# Minibinder design against bacterial 2-oxo-4-hydroxy-4-carboxy-5-ureidoimidazoline decarboxylase

The binder covers a largely helical surface of this decarboxylase, where hydrophobic patches lie among charged side chains and exposed loop backbone. It has 75 residues and makes contact mainly through helices 1 and 3. All structures and binding effects described here are computed, not measured.

Target sequence: MQTYSLSQINQMTQTEFIAALGSIFEASPWVAEQAELKRPFETIEILYKTMVAIVKNSNSQQQLALIRTHPDLGSKAKMAESSVKEQAGVGLDRLTSAEYQYFHQLNQTYKDKFGFPFIIAVKNHTKTSILAAFEQRLNHSKEQEKITALEEIYKIAKFRLYEKTVR

Starting binder: NEEDEGLSEEERQARNREIFMLFMFILLYQQNGDSEENKKQIEEAREELMELLEEAKPNPELYQFFMEMYEFIMQ

A model of the two together, with the target as the first chain:
């Protein structure tokens, strides 16, 4: 894995900066493109806060596009199920667990209510705490959940940025 | 008669439950990116998942279902 010092980040070309940091925000290199224009950074934390501020100051359409570009948990699982159901026939419905069906229903309900995929920064979560967060967040308004989803994206971005950088 | 000999219905449901929770956990780590920490967590989940899938081998429909889901998810 390639890591970068703060000095390297501040001195690399624009093309190199975007290649290195363009994926910090999922499929949203425009965040790195705008952050590049604000170099030099005094610390990695300031770089992180600059990227977050770029997202926070973007319009609602850009924010929703950022959220929506994240992989949808249910779509991949559903496509796999459809492929297997075509092969196996009748027995597969009894083979899935109530918990899996519950997760699928939660994910579909979430997407129907909010219009974007469920996003959670999984570092420091257990399987149990993730399920509890999923259930609690379904009680949010659309406006509250958009803010929450962006906050989780910021946490994911922080972990991605800090892993790619040295002090 | 569901081919999971040696397991009660409760034990079979618990195993299936854990397998699907591991699938969801892998999907969440994939969503979070390909950091080295996430790759390690995916590998640990994969190892646990494969142990549970071996327990499903006496039921070939179940085993094939889980293996195909696994392969699709890990693409």
């Amino acid at each position: 894995m390639q890591t970068y010092s703060l000095s390297q980040i501040n001195q690399m070309t624009q093309t190199e900066f975007i290649a290195a940091l363009g994926s910090i925000f999922e499929a949203s290199p425009w965040v790195a493109e705008q952050a590049e224009l604000k170099r030099p950074f005094e610390t990695i934390e300031i770089l992180y806060k600059t990227m977050v501020a770029i997202v926070k100051n973007s319009n609602s359409q850009q924010q929703l596009a950022l959220i929506r570009t994240h992989p949808d948990l249910g779509s991949k699982a559903k496509m796999a199920e459809s492929s297997v159901k075509e092969q196996a026939g009748v027995g597969l419905d009894r083979l899935t667990s109530a918990e899996y069906q519950y997760f699928h229903q939660l994910n579909q309900t979430y997407k129907d209510k909010f219009g974007f995929p469920f996003i959670i920064a999984v570092k420091n979560h257990t399987k149990t705490s993730i399920l509890a967060a999923f259930e609690q967040r379904l009680n949010h308004s659309k406006e509250q959940e958009k803010i929450t989803a962006l906050e989780e994206i910021y946490k994911i971005a922080k972990f991605r940025l800090y892993e790619k950088t040295v002090r | 008669n569901e081919e999971d000999e040696g397991l009660s219905e409760e034990e079979r449901q618990a195993r299936n439950r854990e397998i699907f929770m591991l699938f969801m956990f892998i999907l969440l780590y994939q969503q979070n990116g390909d950091s080295e920490e996430n790759k390690k967590q995916i590998e640990e989940a994969r190892e646990e998942l494969m142990e549970l899938l071996e327990e499903a081998k006496p039921n070939p429909e179940l085993y094939q279902f889980f293996m195909e889901m696994y392969e699709f998810i890990m693409q």

Each candidate is compared with the parent sequence, the best design up to that point. Mutations are always in the binder, and the residues they contact belong to the target.

1. Q13R/F72I alters Q13, which has no steady contact, and F72, which rests on target M79 and A80. The change is predicted to help binding, and this becomes the parent sequence. I72 keeps both contacts and R13 grazes target E99. An aromatic ring seems unnecessary at 72, though neither mutation can be credited alone.

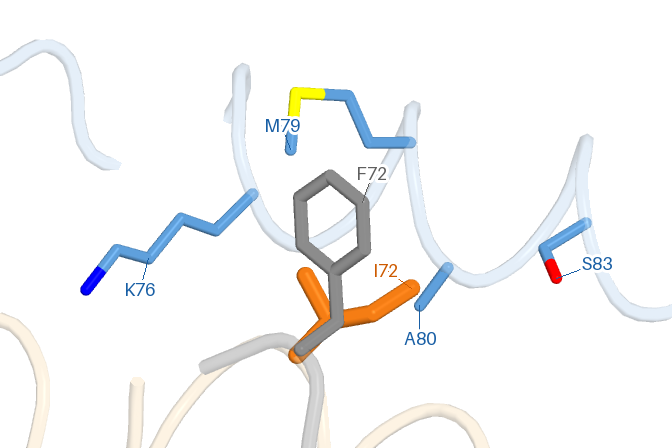
F72I beside target M79 and A80, with the old side chain gray, the new one orange and target residues blue. Dashes in these pictures mark polar contacts in a single prediction; a bond that most other predictions lack is treated as absent in the text.

2. M21L/L28Q replaces M21, on target K127 and L131, and L28, among target L73, I120, V122 and I130. Afterward, the binder is expected to hold on about as tightly as the parent sequence, which stays. L21 keeps its partners, while Q28 hydrogen-bonds to the target F118 backbone in a shifted pose. That bond may offset lost hydrophobic packing.

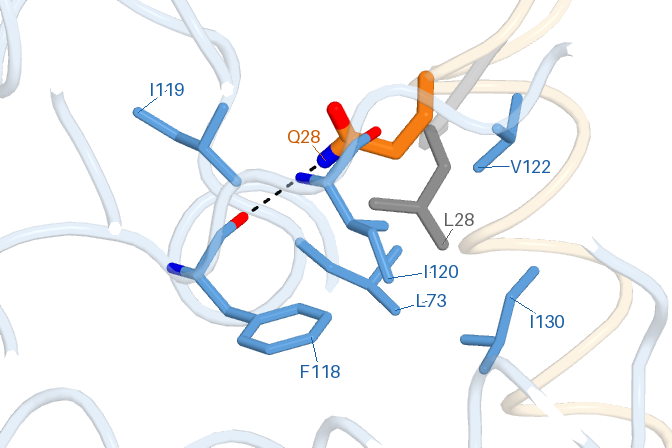
L28Q with target L73, F118, I120, V122 and I130.

3. E2A/F20L/L28R/E68D alters L28, the E2 salt bridge to target R94, F20 on target E99 and Y100, and E68 on target V84. Swapping these in leaves a far weaker predicted binder. It cannot be placed reliably, so its contacts are unknown. Burying arginine in the hydrophobic patch is one plausible cause.

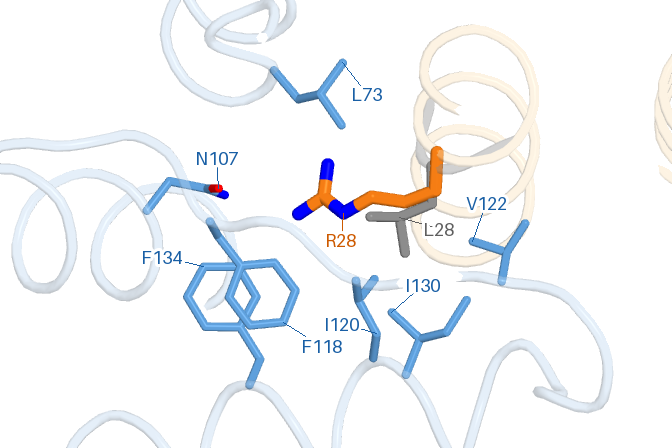
L28R with target L73, I120, V122 and I130.

4. L27Y/F65N replaces L27, against target K76, and F65, against target V84 and L95. The computed outcome is a loss of binding. Y27 gains a hydrogen bond to the target D72 backbone, but N65 retains only V84. Losing a large hydrophobic side chain may outweigh the new bond.

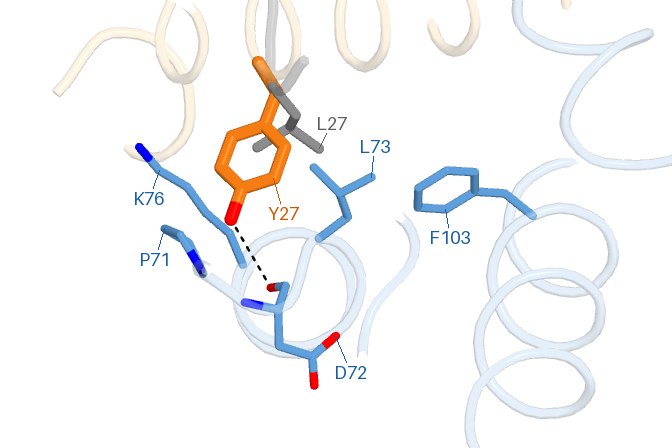
L27Y with target D72, L73 and K76.

5. I72V/I73R changes I72, on target M79 and A80, and I73, whose backbone hydrogen-bonds to target K76. The change hurts modelled binding. V72 touches K76 and A80 but misses M79, and R73 loses the backbone bond. Binder Q30 also loses its bond to K76, suggesting a looser fit along this edge.

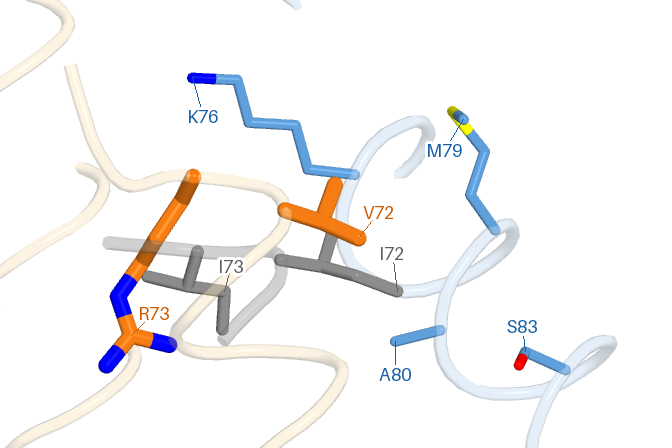
I72V/I73R with target K76, M79 and A80.

6. R13K/F20Y/N32V/M69Y alters three residues near target E99, Y100 and A80, plus N32, which hydrogen-bonds to the backbone of target I120 and V122. After these mutations, the binder is predicted to hold on far more loosely than the parent sequence. No dependable complex emerges. Valine cannot form side-chain hydrogen bonds, which may contribute.

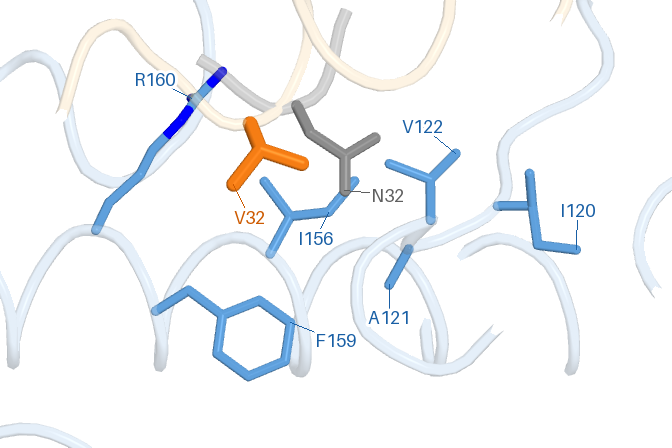
N32V with target I120, V122, I156 and R160.

7. N32Q/N38D/E68V changes N32 again, along with N38, which lacks a steady partner, and E68, on target V84. Swapping these in gives a stronger predicted binder, the new parent sequence. Q32 keeps the bonds to I120 and V122, D38 forms a salt bridge with target K123 despite nearby E163, and V68 covers A80 and V84. The charge pair and the hydrophobic contact could both help.

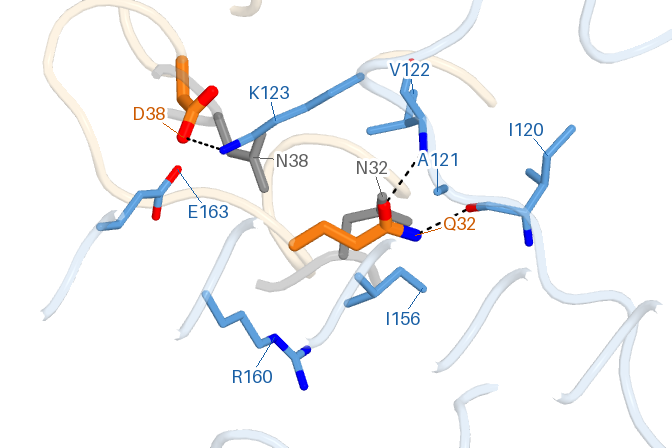
N32Q/N38D with target I120, V122, K123 and E163.

8. R17E/F65M replaces R17, on target L131, and F65, now spanning target A80, E81, V84 and Y100. The predicted outcome is a large loss of binding. E17 sits close to target E99, and M65 lies on V84, L92 and L95. Repulsion between the glutamates and removal of the ring are both likely costs.

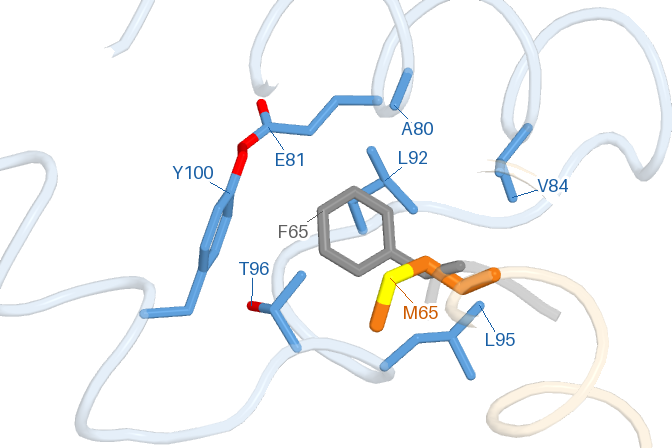
F65M with target A80, V84, L92, L95 and Y100.

9. L27V/I72L alters L27, on target L73 and K76, and I72, on target K76, M79 and A80. The change is neutral for predicted binding, so the parent sequence stays. V27 only brushes K76, while L72 keeps M79 and A80 and bonds to K76 through its backbone. Both sites appear to tolerate these aliphatic swaps, unless their effects cancel.

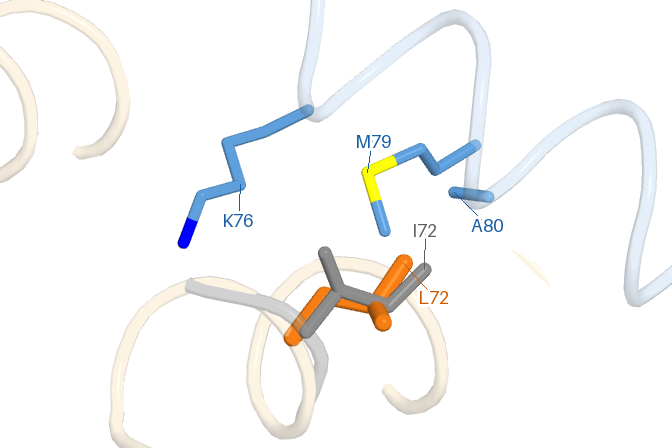
I72L with target K76, M79 and A80.

10. R13M/M21L/F25L/E48H changes R13 and E48, salt-bridged to target E99 and K127 respectively, and M21 and F25, which also lie against K127. Afterward, the modelled binder holds on more loosely than the parent sequence. Both bridges disappear and L25 makes only glancing contact, either of which could explain the loss.

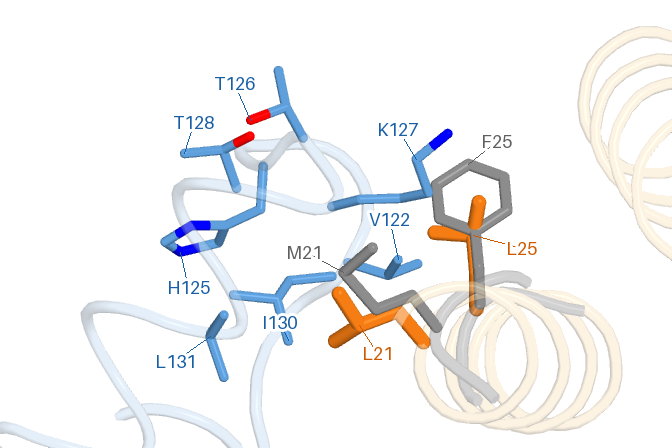
F25L/M21L with target V122, K127, I130 and L131.

11. R17W/F25K/L27I/E61T replaces R17 on target L131, F25 on V122, T126 and K127, L27 on L73 and K76, and E61 near R94. These swaps are expected to leave a much weaker binder. W17, I27 and T61 all find packing partners, but K25 scarcely reaches V122. Lysine probably suits this hydrophobic site beside target K127 poorly.

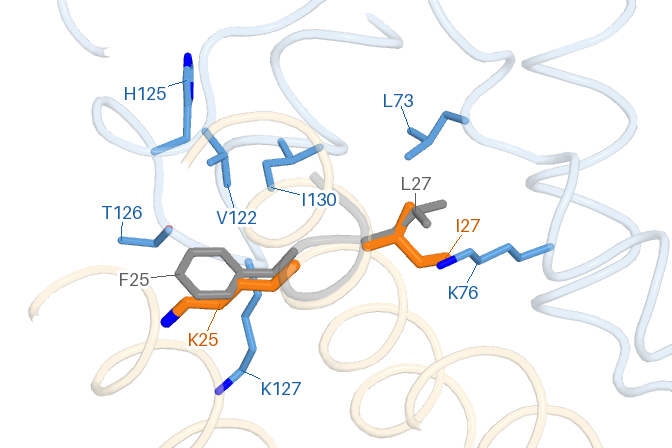
F25K/L27I with target L73, K76, V122 and K127.

12. M24F/L27K/F65L changes M24, on target L73, F103 and L131, along with L27 beside K76 and F65 on the patch around V84. The computed outcome is a large loss of binding. F24 trades L131 for A77, K27 keeps only K76, and L65 gives up A80, E81 and Y100. Neighboring positive charges and the missing ring at 65 may both matter.

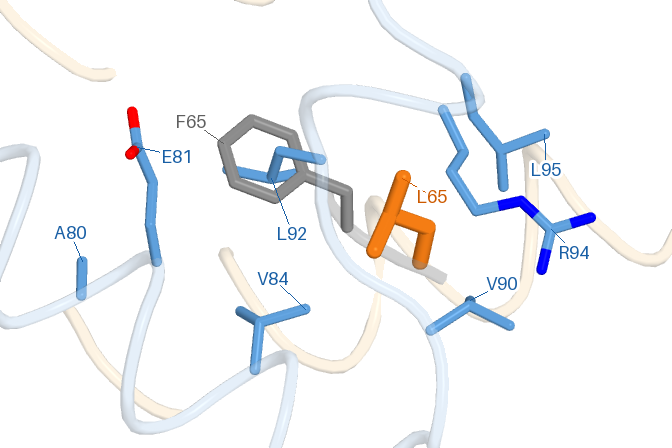
F65L with target A80, E81, V84, L92 and L95.

13. R13P/M69I replaces R13, paired with target E99, and M69, on target A77 and A80. The change badly hurts predicted binding. P13 loses the salt bridge and I69 retains only A80. These modest contact changes hardly explain so large an effect, but proline may also disrupt helix 1.

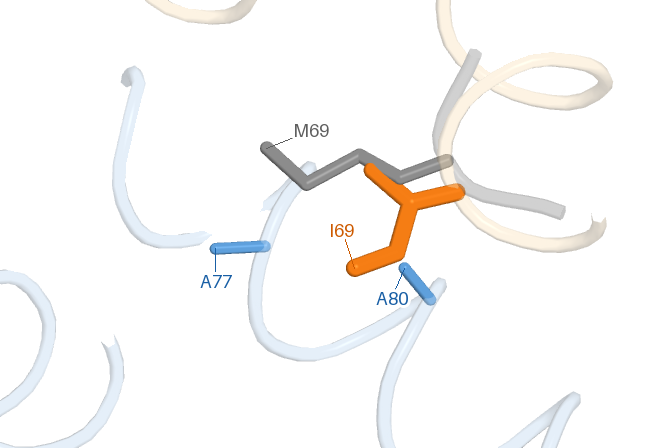
M69I with target A77 and A80.

14. F20H/L28I/S35A/Q64D alters F20 on target E99 and Y100, L28 in its hydrophobic patch, and the lightly engaged S35 and Q64. Afterward, the binder is expected to grip more loosely than the parent sequence. H20 meets target Y100 and F103, I28 keeps the same partners, and D64 loses contact. The contacts give no clear cause, though histidine's polarity may be unfavorable.

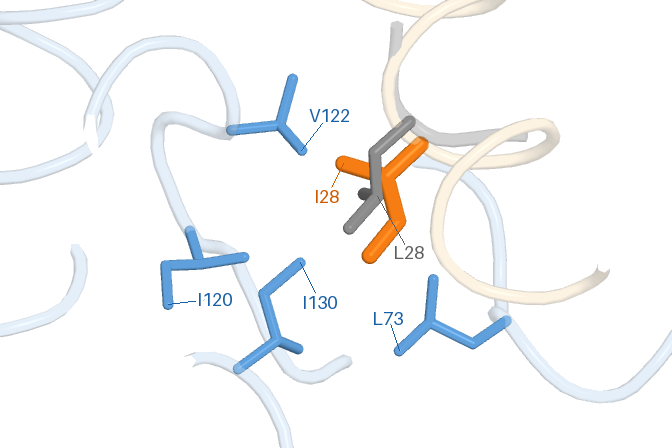
L28I with target L73, I120, V122 and I130.

15. R13Q/F25L/L28I/D38T changes the salt-bridge partners of target E99 and K123, plus F25 and L28 around target V122. Swapping these in leaves a far weaker binder in the prediction. Both bridges vanish, the binder shifts, and I28 loses L73, I120 and I130. Lost charge pairs and altered packing probably add together.

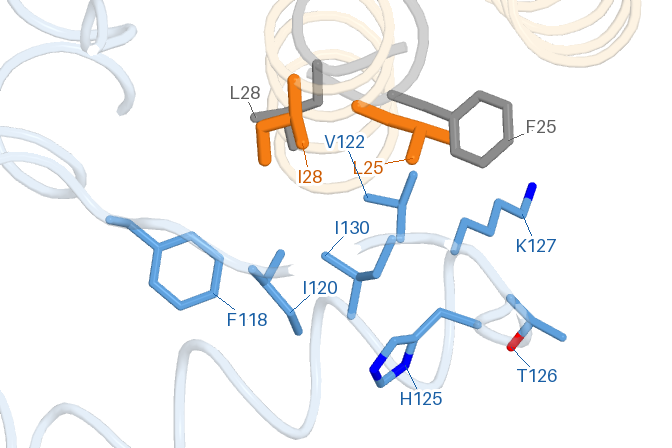
L28I/F25L with target F118, I120, V122 and I130.

16. F25W/L62P replaces F25, on target V122, T126 and K127, and L62, which has no steady contact. The modelled outcome is a loss of binding. W25 loses T126, P62 touches target S97, and binder M21 leaves K127. The larger ring may fit poorly, or proline may strain helix 3.

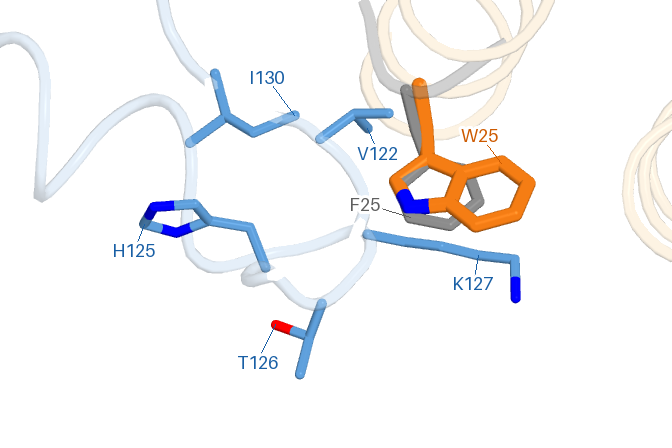
F25W with target V122, T126 and K127.

17. Q32G/D34V/L62K/F65L alters Q32, bonded to target I120 and V122, D34 near target M1, the unengaged L62, and F65 around target V84. The change is predicted to hurt binding severely. The binder's placement is too uncertain to show contacts, but losing the amide at 32 and the ring at 65 is a likely cause.

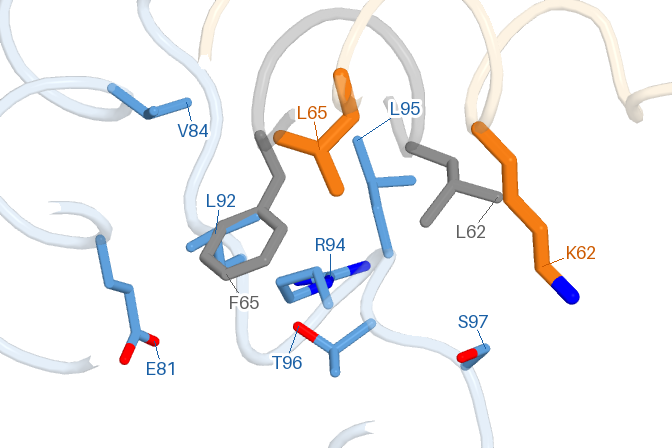
F65L/L62K with target E81, V84, L95 and S97.

18. N16H/F25I/L27E/G33F replaces N16, bonded to target E99, F25 on V122, T126 and K127, L27 on L73 and K76, and G33, which has no steady partner. Afterward, the binder is predicted to hold on more tightly than the parent sequence, and all four mutations are kept. F33 packs against target V122, K123, I156, F159 and R160. E27 hydrogen-bonds to the backbone of target G74 and S75 and to the S75 side chain. I25 adds I130, while H16 only skims E99. The new packing and hydrogen bonds plausibly drive the gain, but no mutation is tested alone.

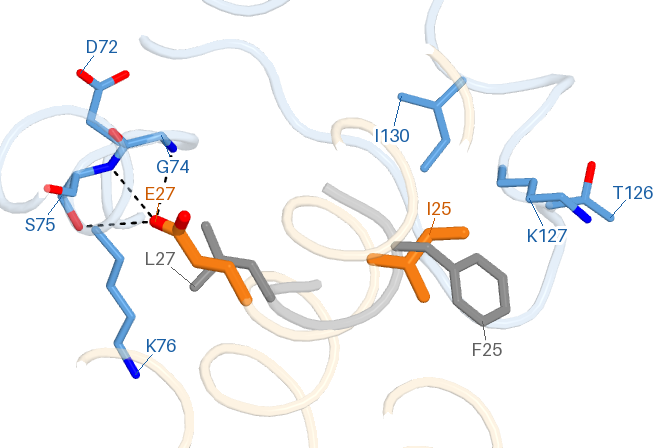
F25I/L27E with target G74, S75, K76, K127 and I130.

## Final design

Candidate 18 is the best overall, with far better predicted binding than the start. It carries Q13R/F72I, N32Q/N38D/E68V and N16H/F25I/L27E/G33F.

Final sequence: NEEDEGLSEEERRARHREIFMLFMIIELYQQQFDSEEDKKQIEEAREELMELLEEAKPNPELYQFFMVMYEIIMQ

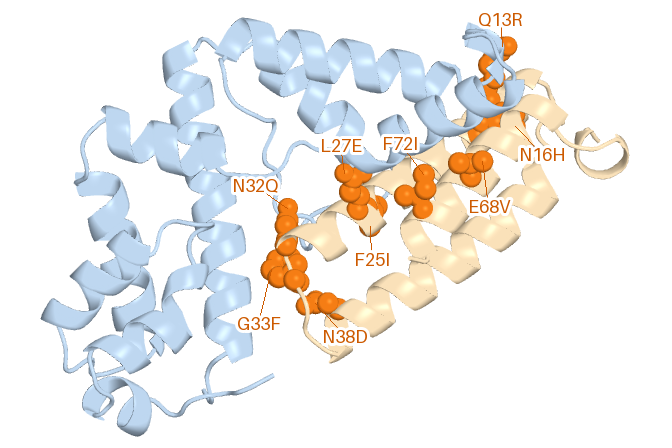
The final complex, with the target pale blue, the binder pale orange and side chains that differ from the start as orange spheres.

## What this target wants

Because mutations come in groups, preferences at single positions are inferences. On binder helix 1, the predictions favor a hydrophobic face of F20, M21, M24, I25 and L28 against target L73, Y100, F103, V122 and I130. Shape seems to matter at 25, where isoleucine appears in a gain but leucine and tryptophan only in losses.

They also favor polar side chains that reach the target's loop backbone, namely glutamate at binder position 27 and an amide at 32. Next to these, binder F33 covers the patch around target I156 and F159, and binder D38 and E48 pair with target K123 and K127. On helix 3, the favored arrangement is phenylalanine at 65 with nonaromatic hydrophobic residues at 68, 69 and 72, around target A80 and V84.

The predictions argue against positive charge at binder positions 25, 27 and 28, an acid at 17 beside target E99, proline within helices, and giving up the amide at 32 or the ring at 65.